# Fitting a minibinder to the helices of FlgC

How does a small protein hold on to a surface where alanines and glycine sit among bulky nonpolar, polar and charged side chains? It has to fill the hollows without crowding them, and compensate any polar group it takes away from water. That is the problem posed by this largely helical site on FlgC, a flagellar basal-body rod protein from Planctomycetota. Every structure here, and every gain, loss or tie, is computed rather than measured.

Target sequence: MIRALDISSSAVSAQRIRLDVIAGNIANAQTTRQEDGTIAPYRRRFVTLMSGDGQGGPGAHVDSVELDPSPFRLKYDPGHPDRIRSGPSTGYVQLPNVNTTLEYVDALEASRAYEANISMMNVTRGMVQQALRLLA

Starting binder, 86 residues: SFILVLLILIRAMIRFAKKGNPQQAANIFDFAEEMLKEYGIDSKKALKLLREARKLRKKGSSKSLKKAAKLLKKILEPFVEDDDDD

In silico complex, binder last:
């Protein structure tokens, strides 16, 4: 009973971080400049998950946030201020390697895992409360 | 679920607008608007709120994007569990 609550709590936190990373990818799906002003596209980030709470306990946790090594996209946009200005790709913009349709599917998966763990926590809390009433 | 993803996007939209990143907030708005259309939001009230939110998104300032996010949240309020309303 208490163990199931611990498992669900760490898993809830892990899925929340995953959802925040996905939201960041969506927000930056068109970002062509780094924070330092360098013309270079945002690179998709993703989380890796590990079993356990990272402390030897049960559940799941974020192991790392990693950069997706897949190639950047190219889009013809000769009006874009960050367009390629010379060579065979003149007029094209390097865009992030973010596919927002795939980010949406990943977000749905993460949200389902989040909601399942919230539901498990609520059931477990109710069982603890009922057990405490019986001991009273 | 679909509503939870939208709520997280709206929260992220507000966070980006507050940090002075209105373009990133606008990108989230555009994605969330497509999600709402695909979800089948068709009430006259929701469509009116969406039109007003789009006007604010077109202004593009951090302040207007925060207001746009609040309108999107208002569209979702009927789908949120009642214990937060009471």

Each round makes substitutions in the working design, the best binder so far, and is judged against it. Residues belong to the binder unless marked as the target's.

## The target's alanine patch and the binder's first helix

Q: If the F16E variant were made, would its predicted grip on the target loosen?

A: Yes, the modelled grip loosens. F16, in helix 1, rests against target A27, whereas glutamate finds no lasting partner. An alanine methyl offers a carboxylate nothing, so the loss of nonpolar cover is the likely cost. The starting binder remains the working design.

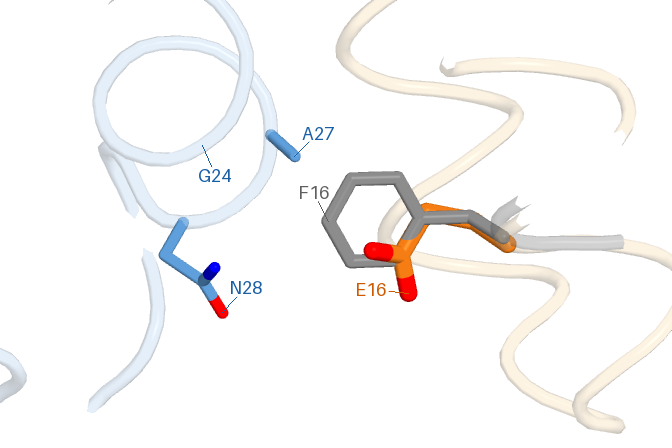
F16E near target G24, A27 and N28, with the old side chain gray, the new one orange and target residues blue, as in all the close-ups. Here and below, any dashes link polar atoms that lie close in one sampled model; the text counts only contacts that most of the models share.

Q: What would you expect from L4D+I8V+Q24W?

A: Expect much weaker binding. L4 lies against target S111, Y114 and E115, but aspartate only grazes S111. V8 still meets target L19. W24, in helix 2, spreads over target G24, A27 and N28 but lacks glutamine's hydrogen bond to N28. S1 also loses its backbone hydrogen bonds, and some extra packing elsewhere does not compensate. An acid near target E115 is a plausible culprit, though the blame cannot be divided.

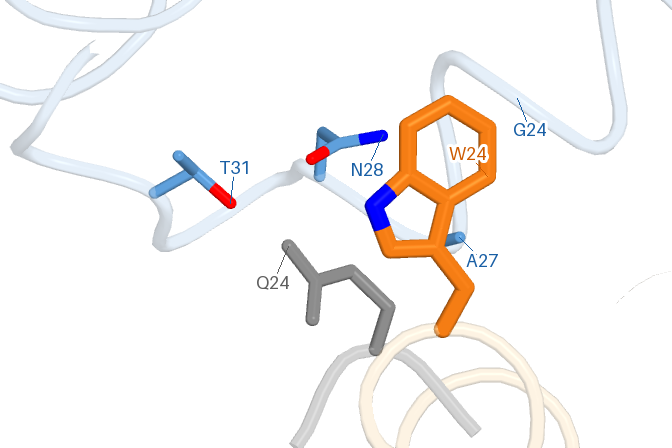
Q24W beside target G24, A27, N28 and T31.

Q: Is predicted binding gained or reduced with I8F?

A: Neither; it is about unchanged. Phenylalanine keeps isoleucine's contact with target L19 and also reaches target R16, while R11 no longer sits close to that like charge. These apparent advantages bring no net benefit, so I8 stays.

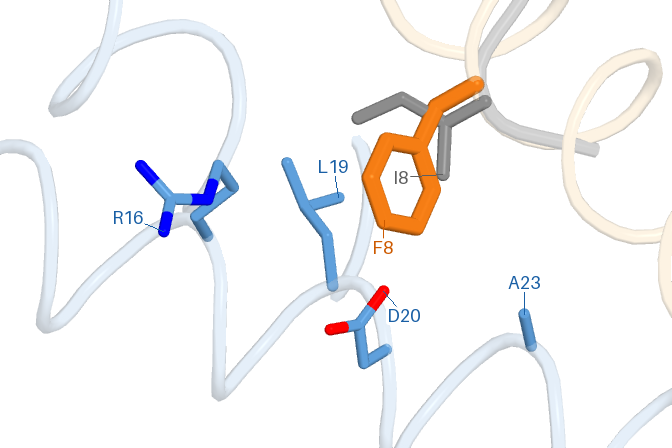
I8F among target R16, L19, D20 and A23.

## Polar contacts from helix 2 and the N-terminus

Q: Would leaving Q24E off a test panel mean missing a better predicted binder?

A: No, computed binding declines sharply. Q24 lies on target A27 and hydrogen-bonds to target N28, while the variant cannot be placed reliably. Glutamate has nearly the same shape, but it cannot donate a hydrogen bond and is costly to strip of water. Either could matter here.

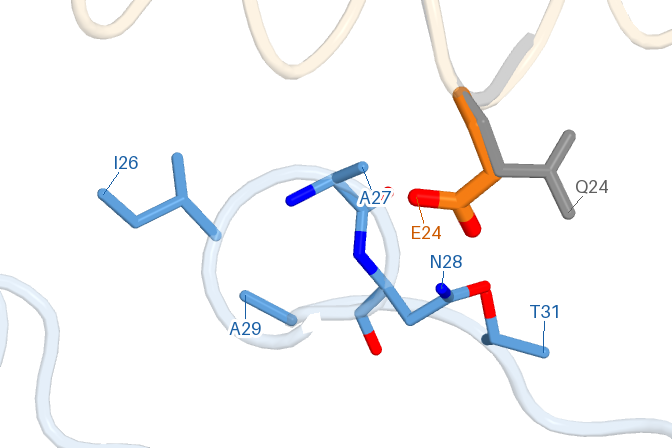
Q24E laid onto the earlier design's pose, near target A27, N28 and T31.

Q: What is the predicted consequence of S1T for target engagement?

A: Probably far weaker engagement. S1 makes backbone hydrogen bonds to target S111 and E115. Threonine keeps them and adds packing against the same residues, so the contacts do not explain the drop. Serine stays.

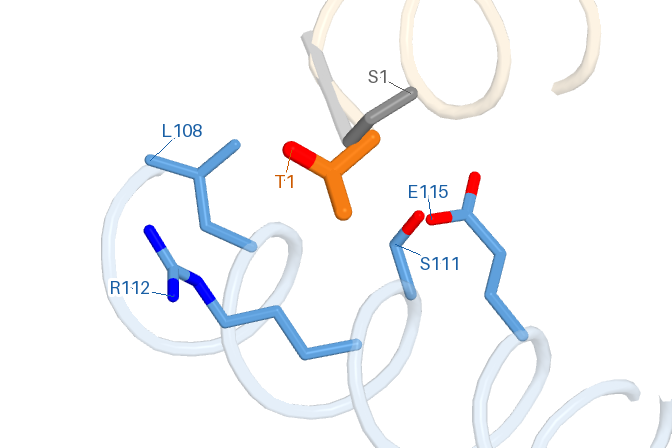
S1T beside target L108, S111, R112 and E115.

Q: Going by the predictions, should N27E be avoided?

A: Yes, modelled binding drops steeply. N27, in helix 2, touches target A27 and hydrogen-bonds to its backbone. With glutamate, no dependable arrangement of the complex emerges. A negative charge may be poorly tolerated so close to the alanine and its backbone.

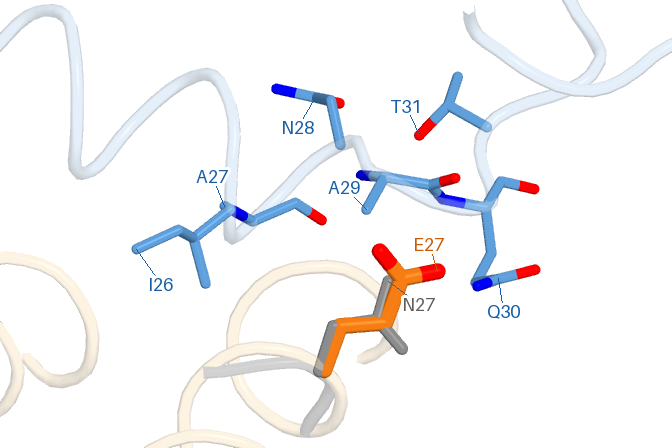
N27E laid onto the earlier design's pose, near target I26, A27 and Q30.

Q: Would the Q24D variant be expected to lose grip on the target?

A: Yes, its predicted grip loosens greatly. Aspartate replaces the amide that bonds to target N28 with a shorter, charged group, and the binding geometry becomes uncertain. Since acids of both lengths fare badly, charge or the missing donor seems a better explanation than reach.

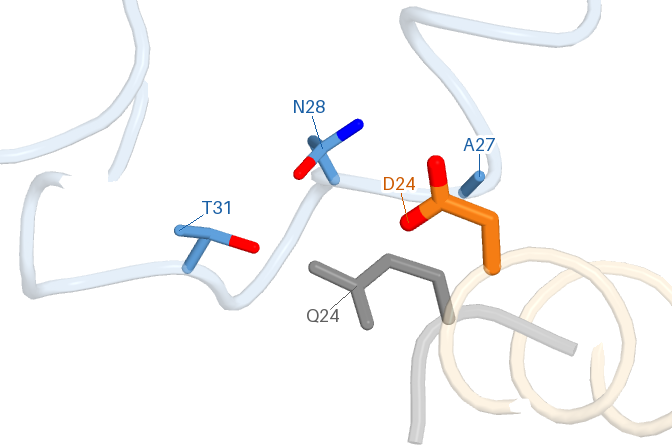
Q24D near target A27, N28 and T31.

Q: What would you expect if S1M+F16M+Q24E were applied to the binder?

A: Expect far weaker binding. The substitutions alter the N-terminal link to target S111 and E115, the ring over target A27 and the amide at target N28, and the complex has no trustworthy model. Q24E alone does comparable damage, so little can be learned about either methionine.

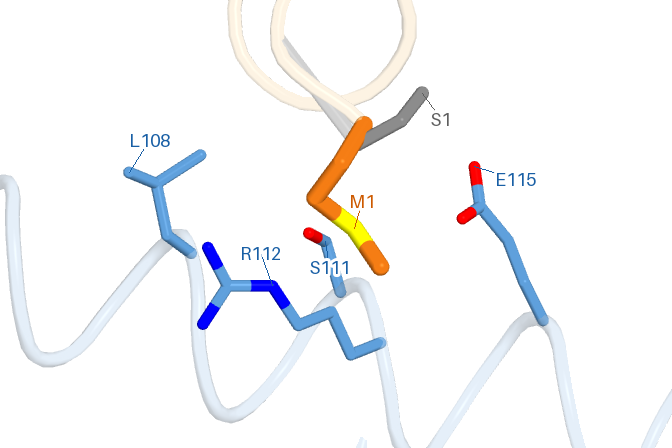
S1M laid onto the earlier design's pose, beside target L108, S111, R112 and E115.

## The charged rim

Q: Is modelled binding gained or reduced with R11L?

A: Reduced, and by a lot. R11, in helix 1, sits near target R16, an apparent repulsion, and leucine removes that charge while only brushing R16. These contacts do not account for the loss. Arginine may be doing something useful in a neighborhood that also includes target D20.

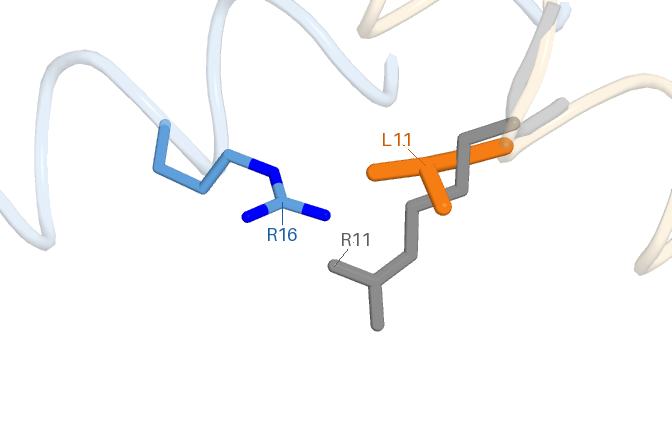
R11L next to target R16.

Q: Would leaving N21R off the panel mean missing a better predicted binder?

A: Yes, it is predicted to bind better. N21, in the loop between helices 1 and 2, has no consistent contact with the target. Arginine forms a salt bridge with E35 in a target loop, and its length and charge probably add an attachment without sacrificing an existing side-chain bond. N21R joins the working design.

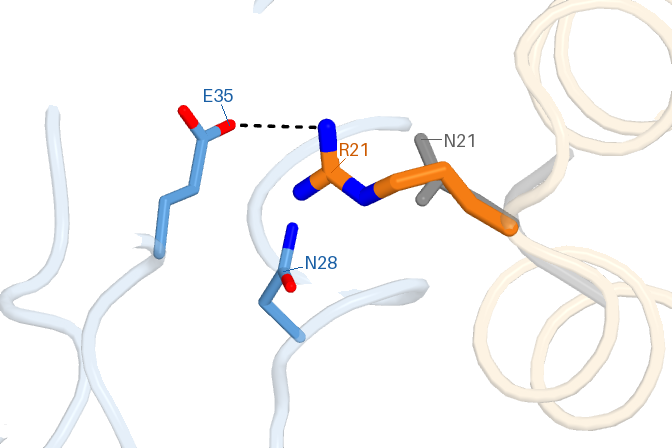
N21R with target N28 and E35.

## The nonpolar core

Q: What is the predicted consequence of L4I+V5I+I28L for engagement?

A: Probably stronger engagement. In the working design, L4 touches target S111 and Y114, and I4 reaches E115 as well. V5 meets target A107 and L108, and the larger I5 adds Y104 and S111. In helix 2, L28 widens isoleucine's contact with target A27 to include A23 and I26.

S1 gives up its backbone bond to target S111, but closer nonpolar packing plausibly outweighs that. The credit belongs to the set, and all three substitutions are carried forward.

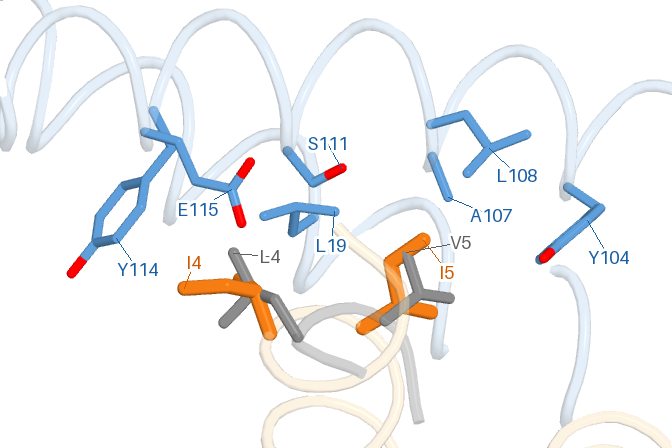
V5I and L4I against target Y104, A107, L108, S111, Y114 and E115.

Q: Going by the predictions, should F16Y+E34Q+M35F be avoided?

A: Not necessarily; the computed effect is roughly neutral. Y16 keeps the contact with target A27 and adds a hydrogen bond to target N28. Q34 touches target Y104, which E34 does not, and F35 extends methionine's contact with Y104 to target A107 and L108.

Helix 1 gains contact with target L19, but S1 loses its backbone bond to target E115, I4 leaves that residue, and I5 leaves target L108. Gains and losses may cancel, and the set is not adopted.

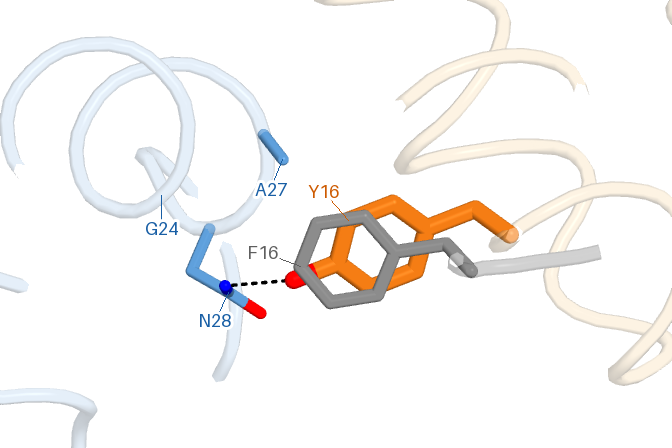
F16Y near target G24, A27 and N28.

Q: If the F2H+I4M+I5L variant were made, would its predicted grip loosen?

A: Yes, the modelled grip loosens. H2 hydrogen-bonds to target Y104, which F2 now hardly reaches. However, M4 keeps only target Y114, losing S111 and E115, and L5 also loses target S111. Isoleucine's branching near the backbone may fit this surface better, though the substitutions are not separated.

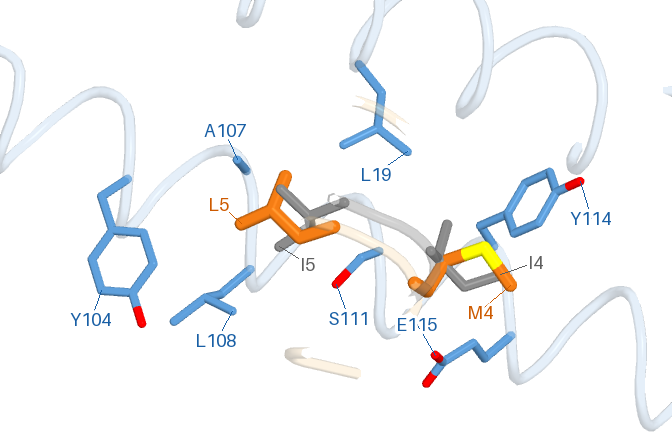
I5L and I4M against target Y104, A107, L108, S111, Y114 and E115.

Q: What would you expect from I8W?

A: Expect weaker binding. Tryptophan keeps target L19 and spreads onto target R16 and D20, while R11 moves away from R16. Phenylalanine was tolerated earlier, so the larger indole may be too bulky here or may screen D20 from favorable partners.

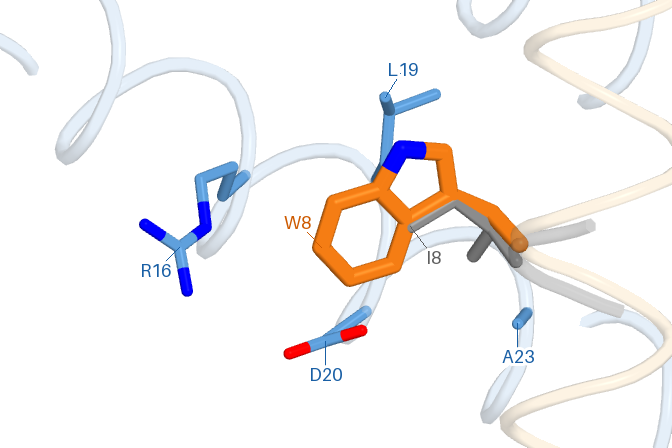
I8W among target R16, L19, D20 and A23.

Q: Is predicted binding gained or reduced with I5A+F31I+D83E?

A: Reduced. Of isoleucine's packing partners, A5 keeps only target A107, though its backbone bonds to target S111. F31, in helix 2, spans target I26, T100 and Y104, whereas I31 reaches only I26. Position 83 stays off the interface. Added hydrogen bonds from S1 and N27 apparently cannot replace the packing lost around target Y104.

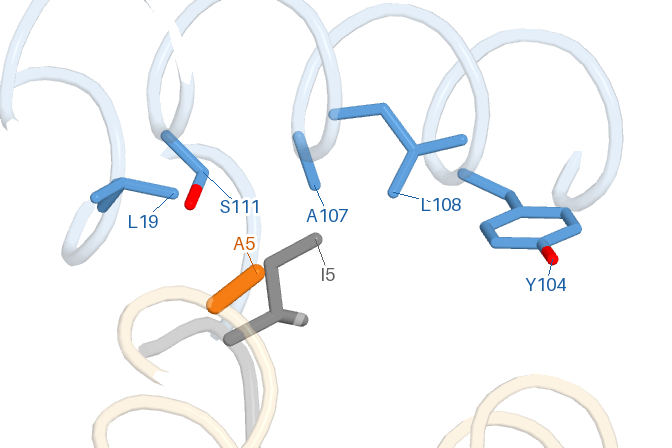
I5A near target Y104, A107, L108 and S111.

## The core and its borders

Q: Would leaving F16Y alone off the panel mean missing a better predicted binder?

A: No, it is expected to bind about equally well. The ring still covers target A27, and the hydroxyl adds a hydrogen bond to target N28. That bond may merely replace one with water. F16 stays.

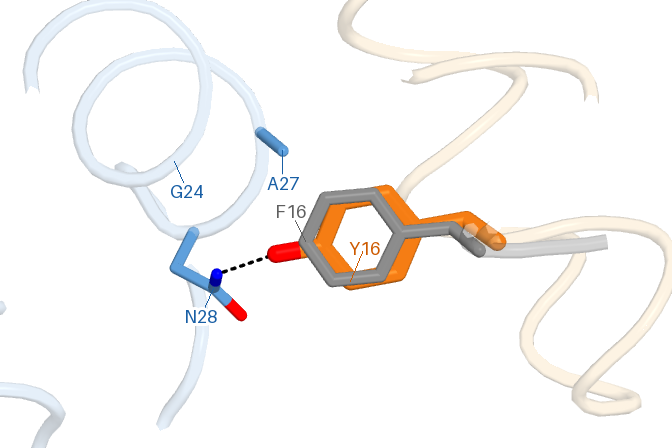
F16Y on its own, beside target G24, A27 and N28.

Q: What is the predicted consequence of I5V+A12S+F31R for engagement?

A: Probably weaker engagement. V5 retreats from target Y104 and S111, keeping A107 and L108. Position 12 only skims target A23 with either side chain. R31 holds target I26 but loses T100 and Y104, and S1 regains its backbone bond to target S111. Uncovering Y104 is again a likely cost, although positions 5 and 31 change together.

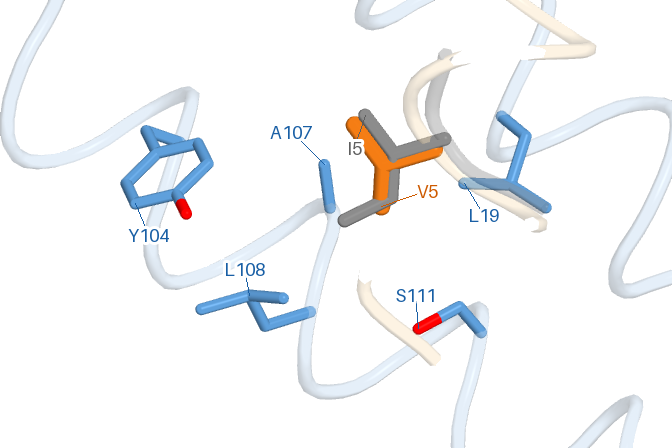
I5V near target Y104, A107, L108 and S111.

Q: Going by the predictions, should I8V be avoided?

A: Not necessarily; modelled binding is about the same. Valine still meets target L19, which suggests that a modest nonpolar side chain suffices. It also makes I8V an unlikely cause of the large loss with L4D+I8V+Q24W. I8 is retained.

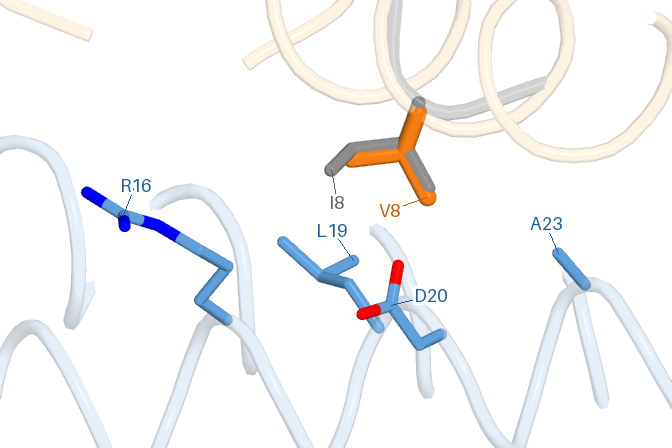
I8V among target R16, L19, D20 and A23.

Q: Would the N27M variant be expected to lose grip on the target?

A: No, its predicted grip stays about level. Methionine gives up the hydrogen bond to the backbone of target A27 but lies against both A27 and target Q30. The bond therefore seems replaceable, which points to charge as the trouble with N27E. The working design keeps N27.

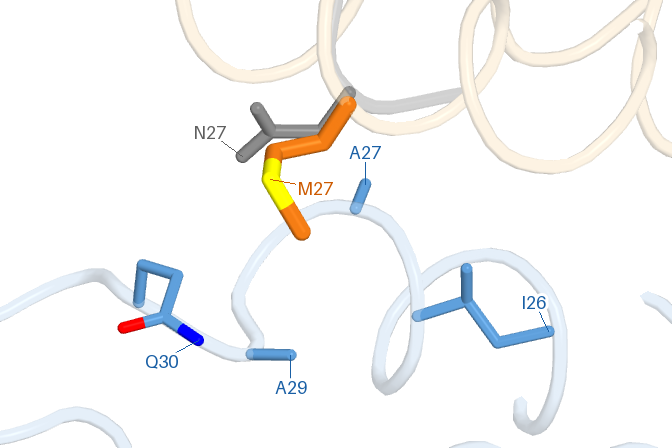
N27M beside target I26, A27, A29 and Q30.

## What this surface asks of a binder

The best design is the starting binder with L4I+V5I+N21R+I28L. It is predicted to bind better than the start, and its interface is modelled with confidence.

Final sequence: SFIIILLILIRAMIRFAKKGRPQQAANLFDFAEEMLKEYGIDSKKALKLLREARKLRKKGSSKSLKKAAKLLKKILEPFVEDDDDD

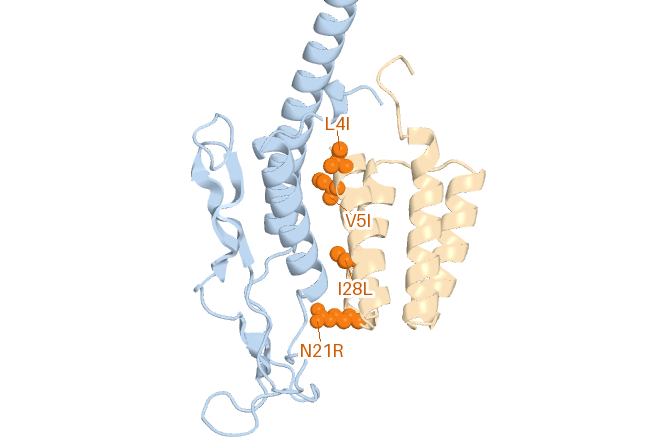
The whole final complex, with the target pale blue, the binder pale orange and side chains that differ from the start as orange spheres.

The predictions favor a well-filled nonpolar core. I4 and I5 cover the target helix from Y104 to E115, while F31 and M35 also meet target Y104. L9 and L28 lie on target A23, with L28 extending to I26 and A27. Position 16 suits an aromatic ring over target A27, either phenylalanine or tyrosine. Position 8 accepts valine, isoleucine or phenylalanine against target L19.

Around that core, they favor serine at position 1 near target E115, glutamine at 24 for target N28, and an uncharged asparagine or methionine at 27. Arginines suit the rim: R21 pairs with target E35, and in the final model both R11 and R15 pair with target D20.

They argue against acids at 16, 24 and 27, tryptophan at 8, threonine at 1 and leucine at 11. With less certainty, because these changes come in groups, they also disfavor an acid at 4, a smaller residue at 5 and loss of the ring at 31. On this target, an added contact does not by itself imply better predicted binding.